# Stepwise replacements in an antibody Fv directed at a DUF1905 protein

Target, a DUF1905 domain-containing protein from Bacteroidota: MYEFSAKVWQHTTPGGWYFVTLPQDMSKEIKLYFGKQEEGWGRMKVTALIDNYKWSSAIWFDSKSETYVLPVKAEVRKKFNIDANSEINIKLWV

Starting Fv: VH: EVQLVESGGGLVQPGGSLRLSCAASEFASLFSYYSWVRQAPGKGLEWVSVIGYDGTIGYADSVKGRFTISRDNSKNTLYLQMNSLRAEDTGVYYCARYEGIEDSYWGQGTLVTVSS VL: DIQMTQSPSSLSASVGDRVTITCQASQDINDNLNWYQQKPGKAPKLLIFDATNLATGVPSRFSASGSGTDFTFTISSLQPEDIATYYCHQFSKYPETFGQGTRLEIK

Predicted complex (target, then binder):
Amino acid sequence: MYEFSAKVWQHTTPGGWYFVTLPQDMSKEIKLYFGKQEEGWGRMKVTALIDNYKWSSAIWFDSKSETYVLPVKAEVRKKFNIDANSEINIKLWV
Amino acid sequence: EVQLVESGGGLVQPGGSLRLSCAASEFASLFSYYSWVRQAPGKGLEWVSVIGYDGTIGYADSVKGRFTISRDNSKNTLYLQMNSLRAEDTGVYYCARYEGIEDSYWGQGTLVTVSS
Amino acid sequence: DIQMTQSPSSLSASVGDRVTITCQASQDINDNLNWYQQKPGKAPKLLIFDATNLATGVPSRFSASGSGTDFTFTISSLQPEDIATYYCHQFSKYPETFGQGTRLEIK
Repeated sequence: MYEFSAKVWQHTTPGGWYFVTLPQDMSKEIKLYFGKQEEGWGRMKVTALIDNYKWSSAIWFDSKSETYVLPVKAEVRKKFNIDANSEINIKLWV
Repeated sequence: EVQLVESGGGLVQPGGSLRLSCAASEFASLFSYYSWVRQAPGKGLEWVSVIGYDGTIGYADSVKGRFTISRDNSKNTLYLQMNSLRAEDTGVYYCARYEGIEDSYWGQGTLVTVSS
Repeated sequence: DIQMTQSPSSLSASVGDRVTITCQASQDINDNLNWYQQKPGKAPKLLIFDATNLATGVPSRFSASGSGTDFTFTISSLQPEDIATYYCHQFSKYPETFGQGTRLEIK
């Protein structure tokens, strides 16, 4: 189980997805211990939690920054009134 | 909403070449994977090739060495270069985009006919 | 390579019937399996993602279960508009592979 706080960012293209970036040290640990669990389409499946709301998701590794990113889907954003630059606390299970 | 439109299909003789294009209304996803999937007349779906945001490229054994997948992000376009075409390459070619957990987008397909 | 064996290859059923289609993977694919519906002349449409989850806008009469190697797709009460070919699709490992399809017809 991993826990972190991060600022939500939106990809700069119009209609771009919303993401949080995992801390680099945490990302490197996840890659080291769980990297072999990456599946087709580059995804590593996770369970995410904000407050009491769990949902199934995936993380993708950005090799340039050596960080994983987690999409924050519209359902979750609506439930918690999340927008770009919101800071959120997330728990993850790989 | 993402829309995918394939083009470049047609009639070609065995040994010929075609380049298929797939224009996306948005190429915006940082972490998307794109695939080519084909379907011979009256037959099932067959995966052909994949290209991912991370540089992943894969091919089905039946096309390896003959087909090349590529993308041009400035044009929001996916390509499939098909060389040394054979009769068994005949079919409708779909492009598909995968991202997130539940997102799957497919084009309408373009017909490739390889016949003497 | 992971082979997907889909059964039956074709099926005829009456409106209101319960329809079951199965897919067996030659290796463990966890839950990395989607189910698609394809109507003649159209692209495949996603019905079920990650083995068990109903895609947005898909009627609740569609459901699916399984993980690992054995997967089941069910239509609880067949409707006339459900005439199509159905495919399972694994994406756990490349090459991605599809079942051979199940053609569903109304009696």

The site combined an aromatic surface of the target (Trp17, Phe19, Trp60) with a loop bearing Glu39, Gly40, Trp41 and Arg43, followed by Lys45. The heavy chain initially faced the aromatic surface, the light chain met the charged residues, and both enclosed Trp41. Numbering is sequential along each chain.

All structures and binding effects were computed with a model, and none was measured. Each step was compared with the baseline, the best design up to that point.

## 1. Heavy L30A

Heavy L30A was predicted to be harmless, and the baseline stood. Leu30 in CDR-H1 had rested against target Trp9 and His11, whereas alanine only grazed His11. The hydrogen bond from heavy Glu99 to target Trp17 also disappeared, so neither interaction seemed essential.

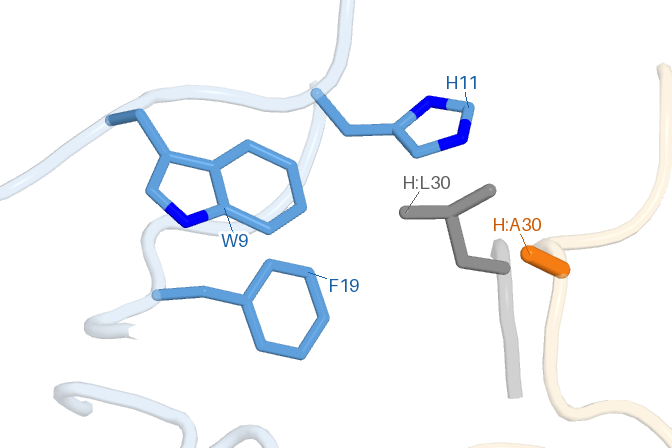
Heavy L30A with target Trp9, His11 and Phe19; the old side chain is gray, the new one orange and the target residues blue. Only one of the repeated predictions is pictured each time, with dashes for its possible hydrogen bonds; a bond that most other predictions lack is treated as absent in the text.

## 2. Heavy G100L

The model rated heavy G100L more likely to bind, and it became the baseline. Gly100 in CDR-H3 had only brushed target Arg43 and Trp60, while leucine lay against Trp17 and Trp60. Nearby, heavy Ile101 gained contact with target Trp41 and Arg43, and heavy Glu102 took over from Glu99 against Trp17. A hydrophobic side chain probably filled space between aromatic rings that glycine had left empty.

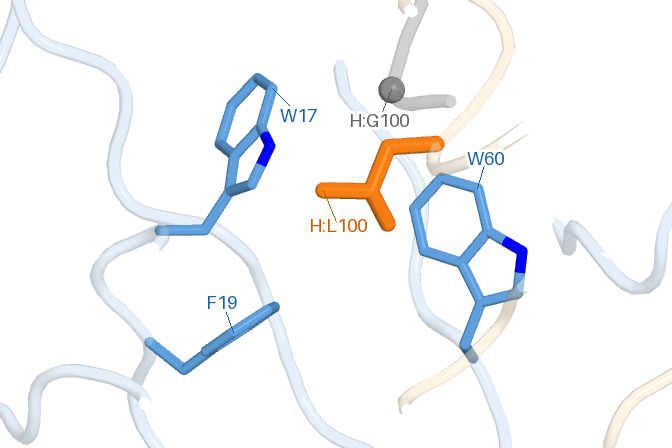
Heavy G100L with target Trp17, Phe19 and Trp60.

## 3. Heavy Y98H

Heavy Y98H was expected neither to help nor to hurt and was not retained. The smaller ring preserved this CDR-H3 position's contact with target Trp41. The backbone at heavy positions 100 and 101 gained hydrogen bonds to target Arg43, but light Asp31 lost its salt bridge to that arginine, so gains and losses may have cancelled.

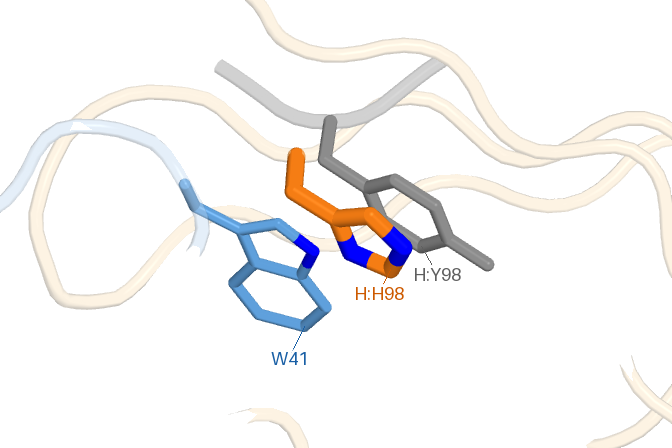
Heavy Y98H with target Trp41.

## 4. Heavy S29F/D103H

Together, heavy S29F/D103H were predicted to be helpful, and both were carried forward. Ser29 in CDR-H1 had made no lasting contact, whereas phenylalanine reached target His11, Trp17 and Phe19, and neighboring heavy Leu30 left Trp9 and His11. In CDR-H3, His103 exchanged the aspartate's hydrogen bond to target Trp17 for packing against it. Both new rings plausibly suited this aromatic surface, although their contributions could not be separated.

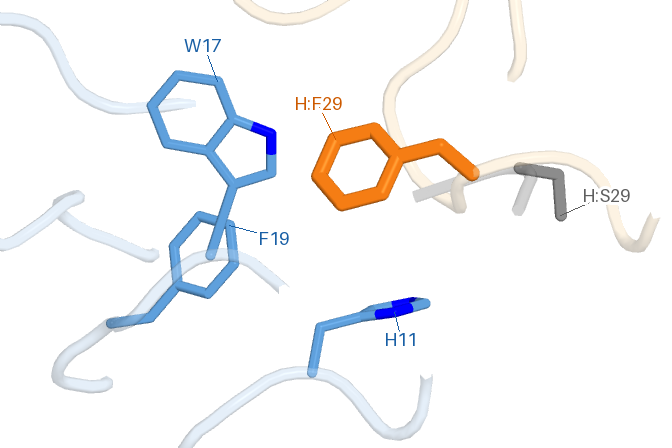
Heavy S29F with target His11, Trp17 and Phe19.

## 5. Heavy F31K/L100I

Heavy F31K/L100I was far less likely to bind, by the model, and was rejected. Phe31 in CDR-H1 had covered target Phe19, Trp60 and Val69, and Leu100 had touched Trp17, Phe19 and Trp60. The variant could not be placed reliably on the target, so its contacts were unknown. A charge on this nonpolar patch, or the altered branching at position 100, could have been responsible.

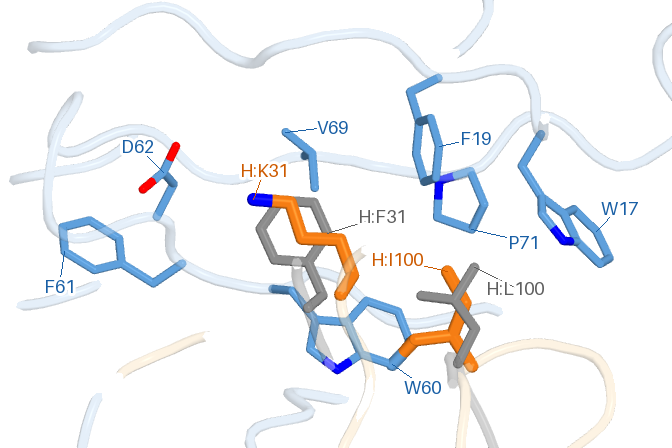
Heavy F31K/L100I with target Trp17, Phe19, Trp60 and Val69.

## 6. Light N30T/F91Y

Light N30T/F91Y was predicted to be harmless but brought no gain, leaving the baseline unchanged. In CDR-L1, Asn30 had only skimmed target Glu39 and Lys45, and threonine formed a hydrogen bond to Lys45. In CDR-L3, Tyr91 kept the phenylalanine's packing against target Trp41 and its backbone hydrogen bond with Gly40, neither of which required the added hydroxyl.

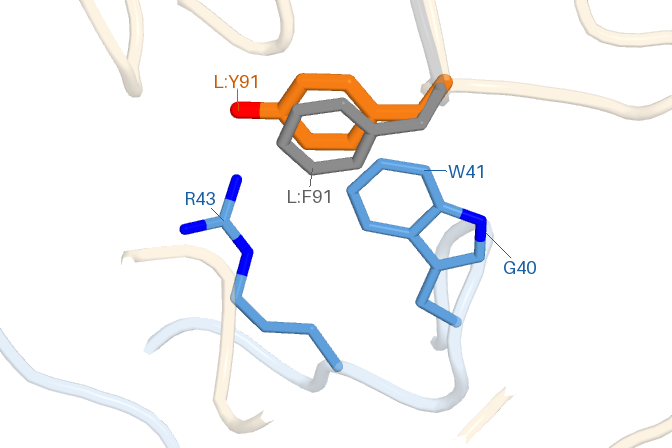
Light F91Y with target Gly40, Trp41 and Arg43.

## 7. Light N30K

The model found light N30K about as likely to bind as the baseline, and it was set aside. Lysine turned the asparagine's marginal contact into a salt bridge with target Glu39, while heavy Tyr53 lost contact with target Phe61. As in the preceding step, a new polar bond here brought no net benefit, perhaps because it competed with water.

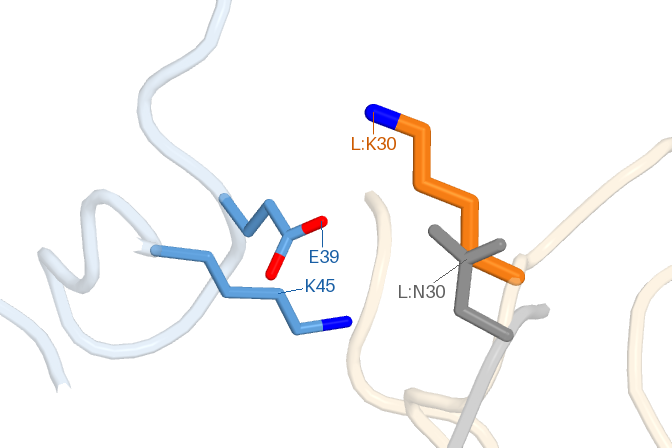
Light N30K with target Glu39 and Lys45.

## 8. Heavy I101N

Heavy I101N was expected to help and was adopted. Ile101 in CDR-H3 had pressed against target Trp41, Arg43 and Trp60, whereas asparagine only lightly touched these residues and Gly40. Light Phe91 gained packing against Gly40, but several heavy-chain contacts were lost. The contacts did not explain the gain, although a polar amide may be easier to accommodate beside an arginine and exposed backbone.

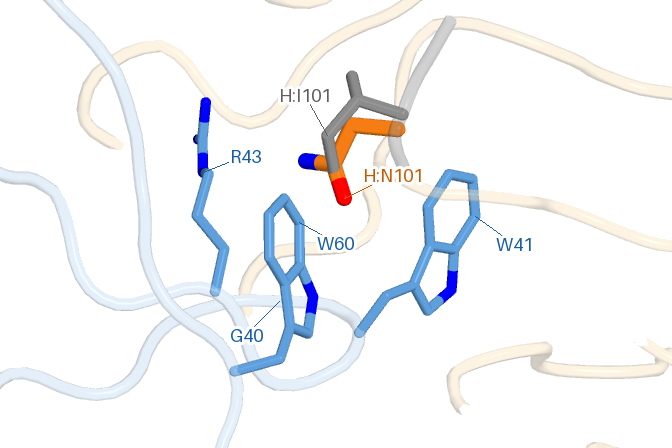
Heavy I101N with target Gly40, Trp41, Arg43 and Trp60.

## 9. Heavy H103I

Heavy H103I was predicted to be harmful, so histidine stayed. Both side chains lay against target Trp17, and no other contact changed. The cause was therefore unclear, but a flat, polar ring may fit beside the indole better than a branched aliphatic group.

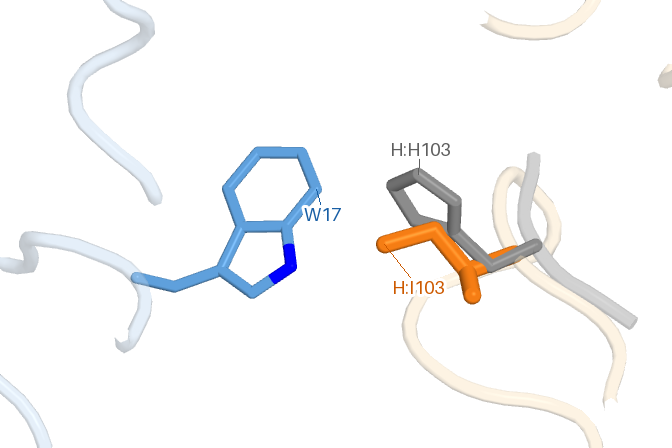
Heavy H103I with target Trp17.

## 10. Light D31S

Light D31S made binding less likely in the model and was discarded. Asp31 in CDR-L1 had formed salt bridges with target Arg43 and Lys45, despite lying near the like charge of Glu39. Serine offered only a hydrogen bond to Lys45. Attraction to the basic residues apparently outweighed any repulsion from the glutamate.

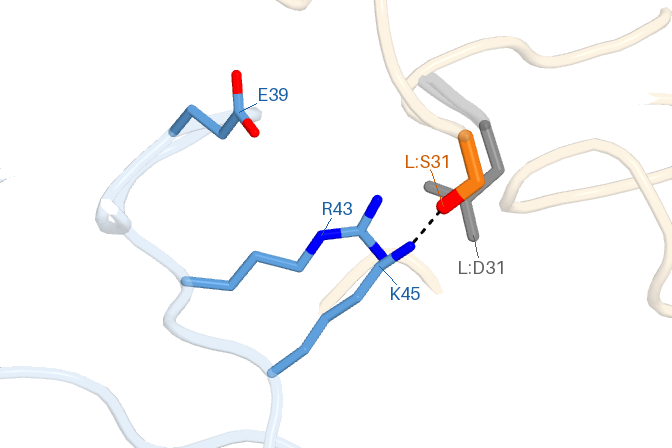
Light D31S with target Glu39, Arg43 and Lys45.

## 11. Heavy F29A/N101I

The pair heavy F29A/N101I was expected to hurt and was not kept. Alanine gave up the contacts of Phe29 with target His11 and Phe19, although heavy Leu30 and Phe31 regained contact with those residues, respectively. Ile101 again leaned on target Trp41 and Arg43. Because this reversed the favorable replacement of step 8, the decline could not be assigned to the missing phenylalanine alone.

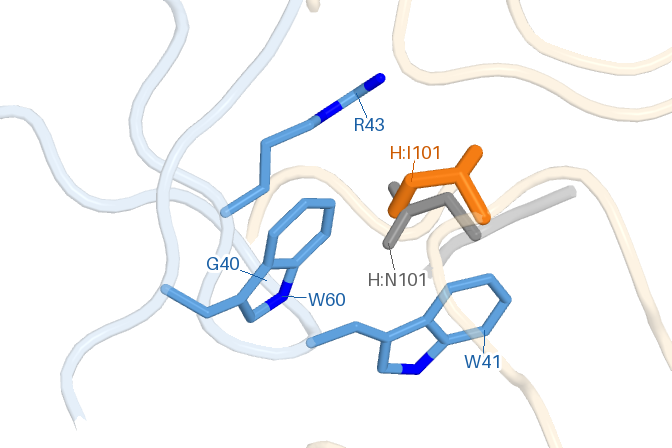
Heavy N101I with target Gly40, Trp41, Arg43 and Trp60.

## 12. Heavy Y98M

Heavy Y98M was predicted to be neutral, and tyrosine was retained. Methionine lay against target Trp41, as tyrosine and histidine had. The position thus seemed to accept any of these sizeable side chains, with no need for a ring or a hydroxyl.

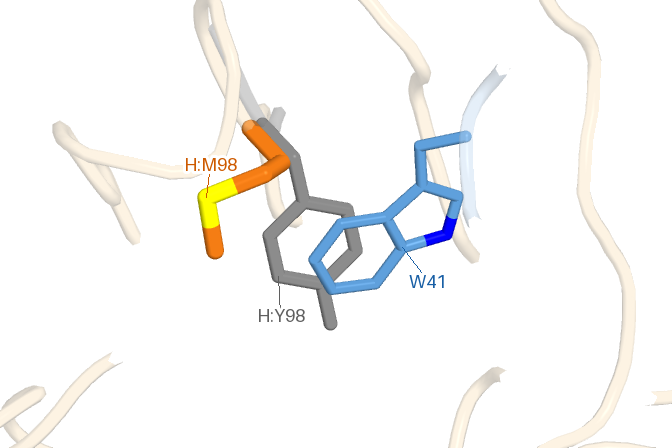
Heavy Y98M with target Trp41.

## 13. Heavy A28S and light S92W

With heavy A28S and light S92W, the Fv was more likely to bind, by the model, and both entered the baseline. Neither original residue had been in steady contact with the target. Ser28 in CDR-H1 grazed target His11 and Thr13, while Trp92 in CDR-L3 settled against Glu39. Light Asn32 also gained a hydrogen bond to the target Gly40 backbone, and light Glu96 gained packing against Trp41. Closer enclosure of this loop was a plausible explanation, but neither replacement was tested alone.

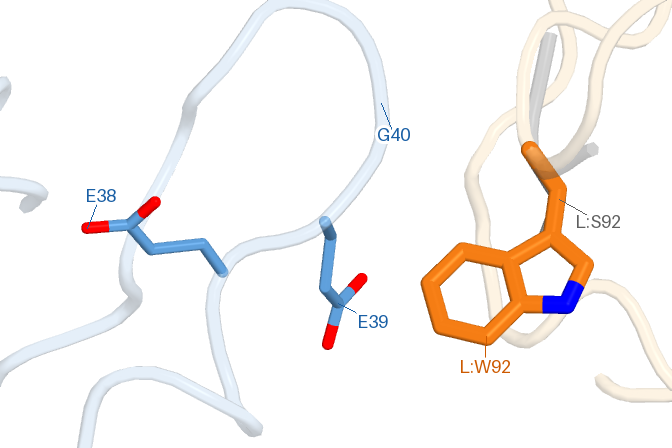
Light S92W with target Glu38, Glu39 and Gly40.

## 14. Heavy S28N and light D50Y

Heavy S28N with light D50Y was predicted to be very harmful, and the baseline stood. Asn28 lost the serine's faint contacts with target His11 and Thr13. In CDR-L2, Tyr50 still lay against target Arg43, but a hydrogen bond replaced the aspartate's salt bridge. Loss of charge pairing would fit step 10, although a contribution from position 28 could not be excluded.

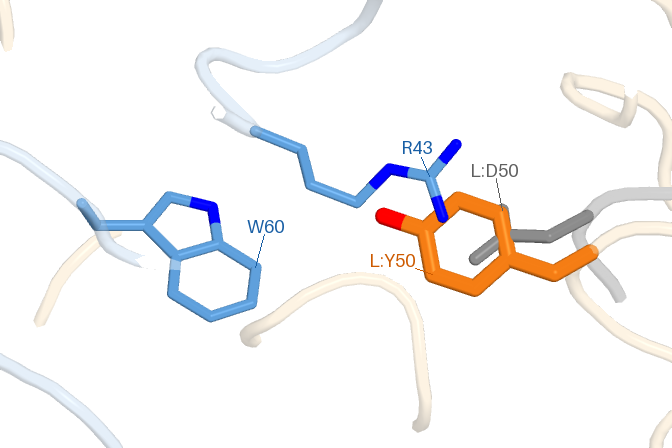
Light D50Y with target Arg43 and Trp60.

## 15. Heavy Y33W/Y53Q

Heavy Y33W/Y53Q left predicted binding about the same and was not carried forward. Trp33 in CDR-H1 maintained the tyrosine's packing against target Trp41 and added a hydrogen bond to its backbone. In CDR-H2, Gln53 gave up the tyrosine's contact with target Trp60 and bonded to Ser63 through its own backbone. Heavy Asp54 also approached the like charge of target Glu38, so opposing effects may have balanced.

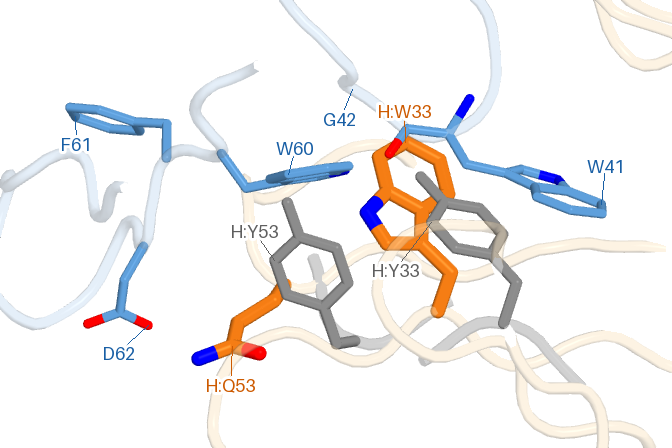
Heavy Y33W/Y53Q with target Trp41, Gly42, Trp60, Phe61 and Asp62.

## 16. Heavy E99D

Heavy E99D was expected to hurt substantially and was rejected. Glu99 in CDR-H3 had been only marginally in touch with target Trp17, and the shorter aspartate made no lasting contact. So small a loss did not account for the outcome. New contacts, including heavy Tyr98 with target Arg43 and heavy Asn101 with Trp17, suggested that the loop may have shifted unfavorably.

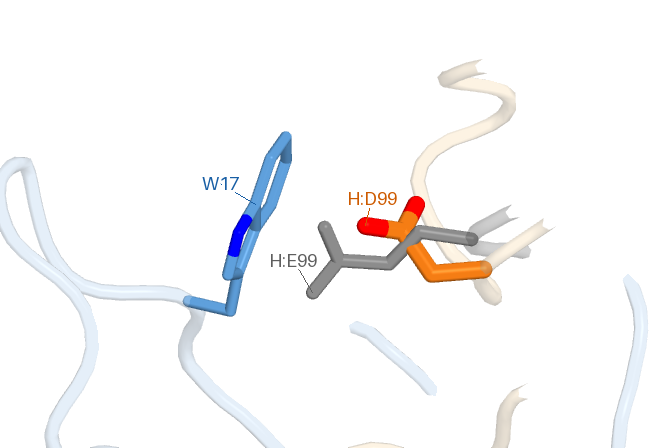
Heavy E99D with target Trp17.

## 17. Heavy Y33F/L100I

The model judged heavy Y33F/L100I much less likely to bind, and neither replacement was kept. Phe33 lay against target Trp41 as tyrosine had. Ile100 retained target Phe19 and Trp60 but exchanged Trp17 for Pro71, and heavy His103 also lost Trp17. L100I had featured in the large decline of step 5 as well, which suggested that the shape of leucine mattered, although that replacement was never isolated.

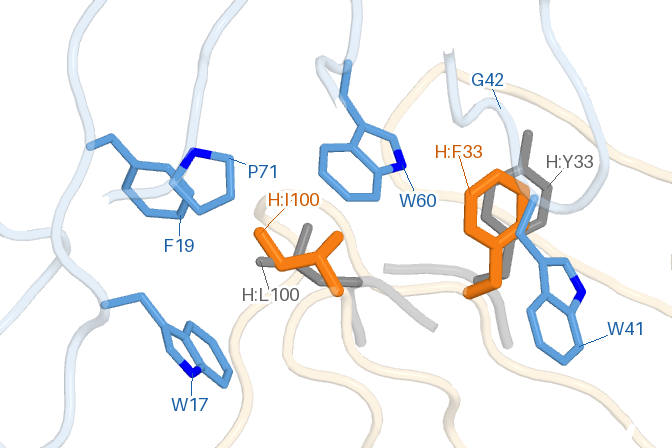
Heavy Y33F/L100I with target Trp17, Phe19, Trp41, Trp60 and Pro71.

## 18. Light D31A

Light D31A was predicted to be strongly harmful, and aspartate remained. The salt bridges to target Arg43 and Lys45 gave way to glancing contacts. Alanine lacked even the hydrogen bond that serine had supplied in step 10, which may explain its larger penalty, although the baselines differed. Both variants pointed to a need for negative charge here.

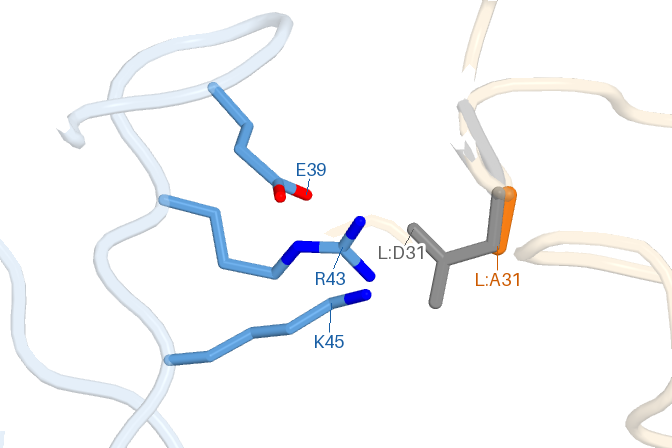
Light D31A with target Glu39, Arg43 and Lys45.

## Final design and preferences of the target

The best design overall was the baseline established in step 13: VH: EVQLVESGGGLVQPGGSLRLSCAASEFSFLFSYYSWVRQAPGKGLEWVSVIGYDGTIGYADSVKGRFTISRDNSKNTLYLQMNSLRAEDTGVYYCARYELNEHSYWGQGTLVTVSS VL: DIQMTQSPSSLSASVGDRVTITCQASQDINDNLNWYQQKPGKAPKLLIFDATNLATGVPSRFSASGSGTDFTFTISSLQPEDIATYYCHQFWKYPETFGQGTRLEIK

It carried heavy A28S/S29F/G100L/I101N/D103H and light S92W. It was predicted to be far more likely to bind than the starting Fv, with moderate confidence in the modelled interface.

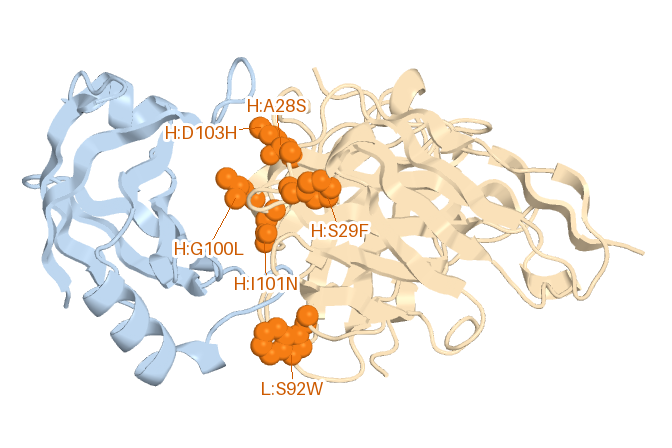
The final complex, with the target in pale blue, the Fv in pale orange and side chains differing from the start as orange spheres.

The predictions favored nonpolar or ring-shaped side chains over the target's aromatic surface: heavy Leu100 against Trp17, Phe19 and Trp60, heavy His103 beside Trp17, and probably heavy Phe31 on Trp60 and Val69. Heavy Phe29, heavy Ser28 and light Trp92 were supported only in combinations, and Phe29 had no firm contact in the final model.

Around the target loop, the predictions favored an acidic residue at light 31 for Arg43 and Lys45, probably another at light 50 for Arg43, and polar asparagine over isoleucine at heavy 101. Target Trp41 was enclosed by heavy Tyr33 and Tyr98 and light His89, Phe91 and Glu96. Heavy 98 tolerated other sizeable residues, and position 30 of either chain was permissive.

The model disfavored removing the charge at light 31, shortening heavy Glu99, and placing isoleucine at heavy 103. On evidence from paired replacements only, it also argued against lysine at heavy 31, isoleucine at heavy 100 and tyrosine at light 50.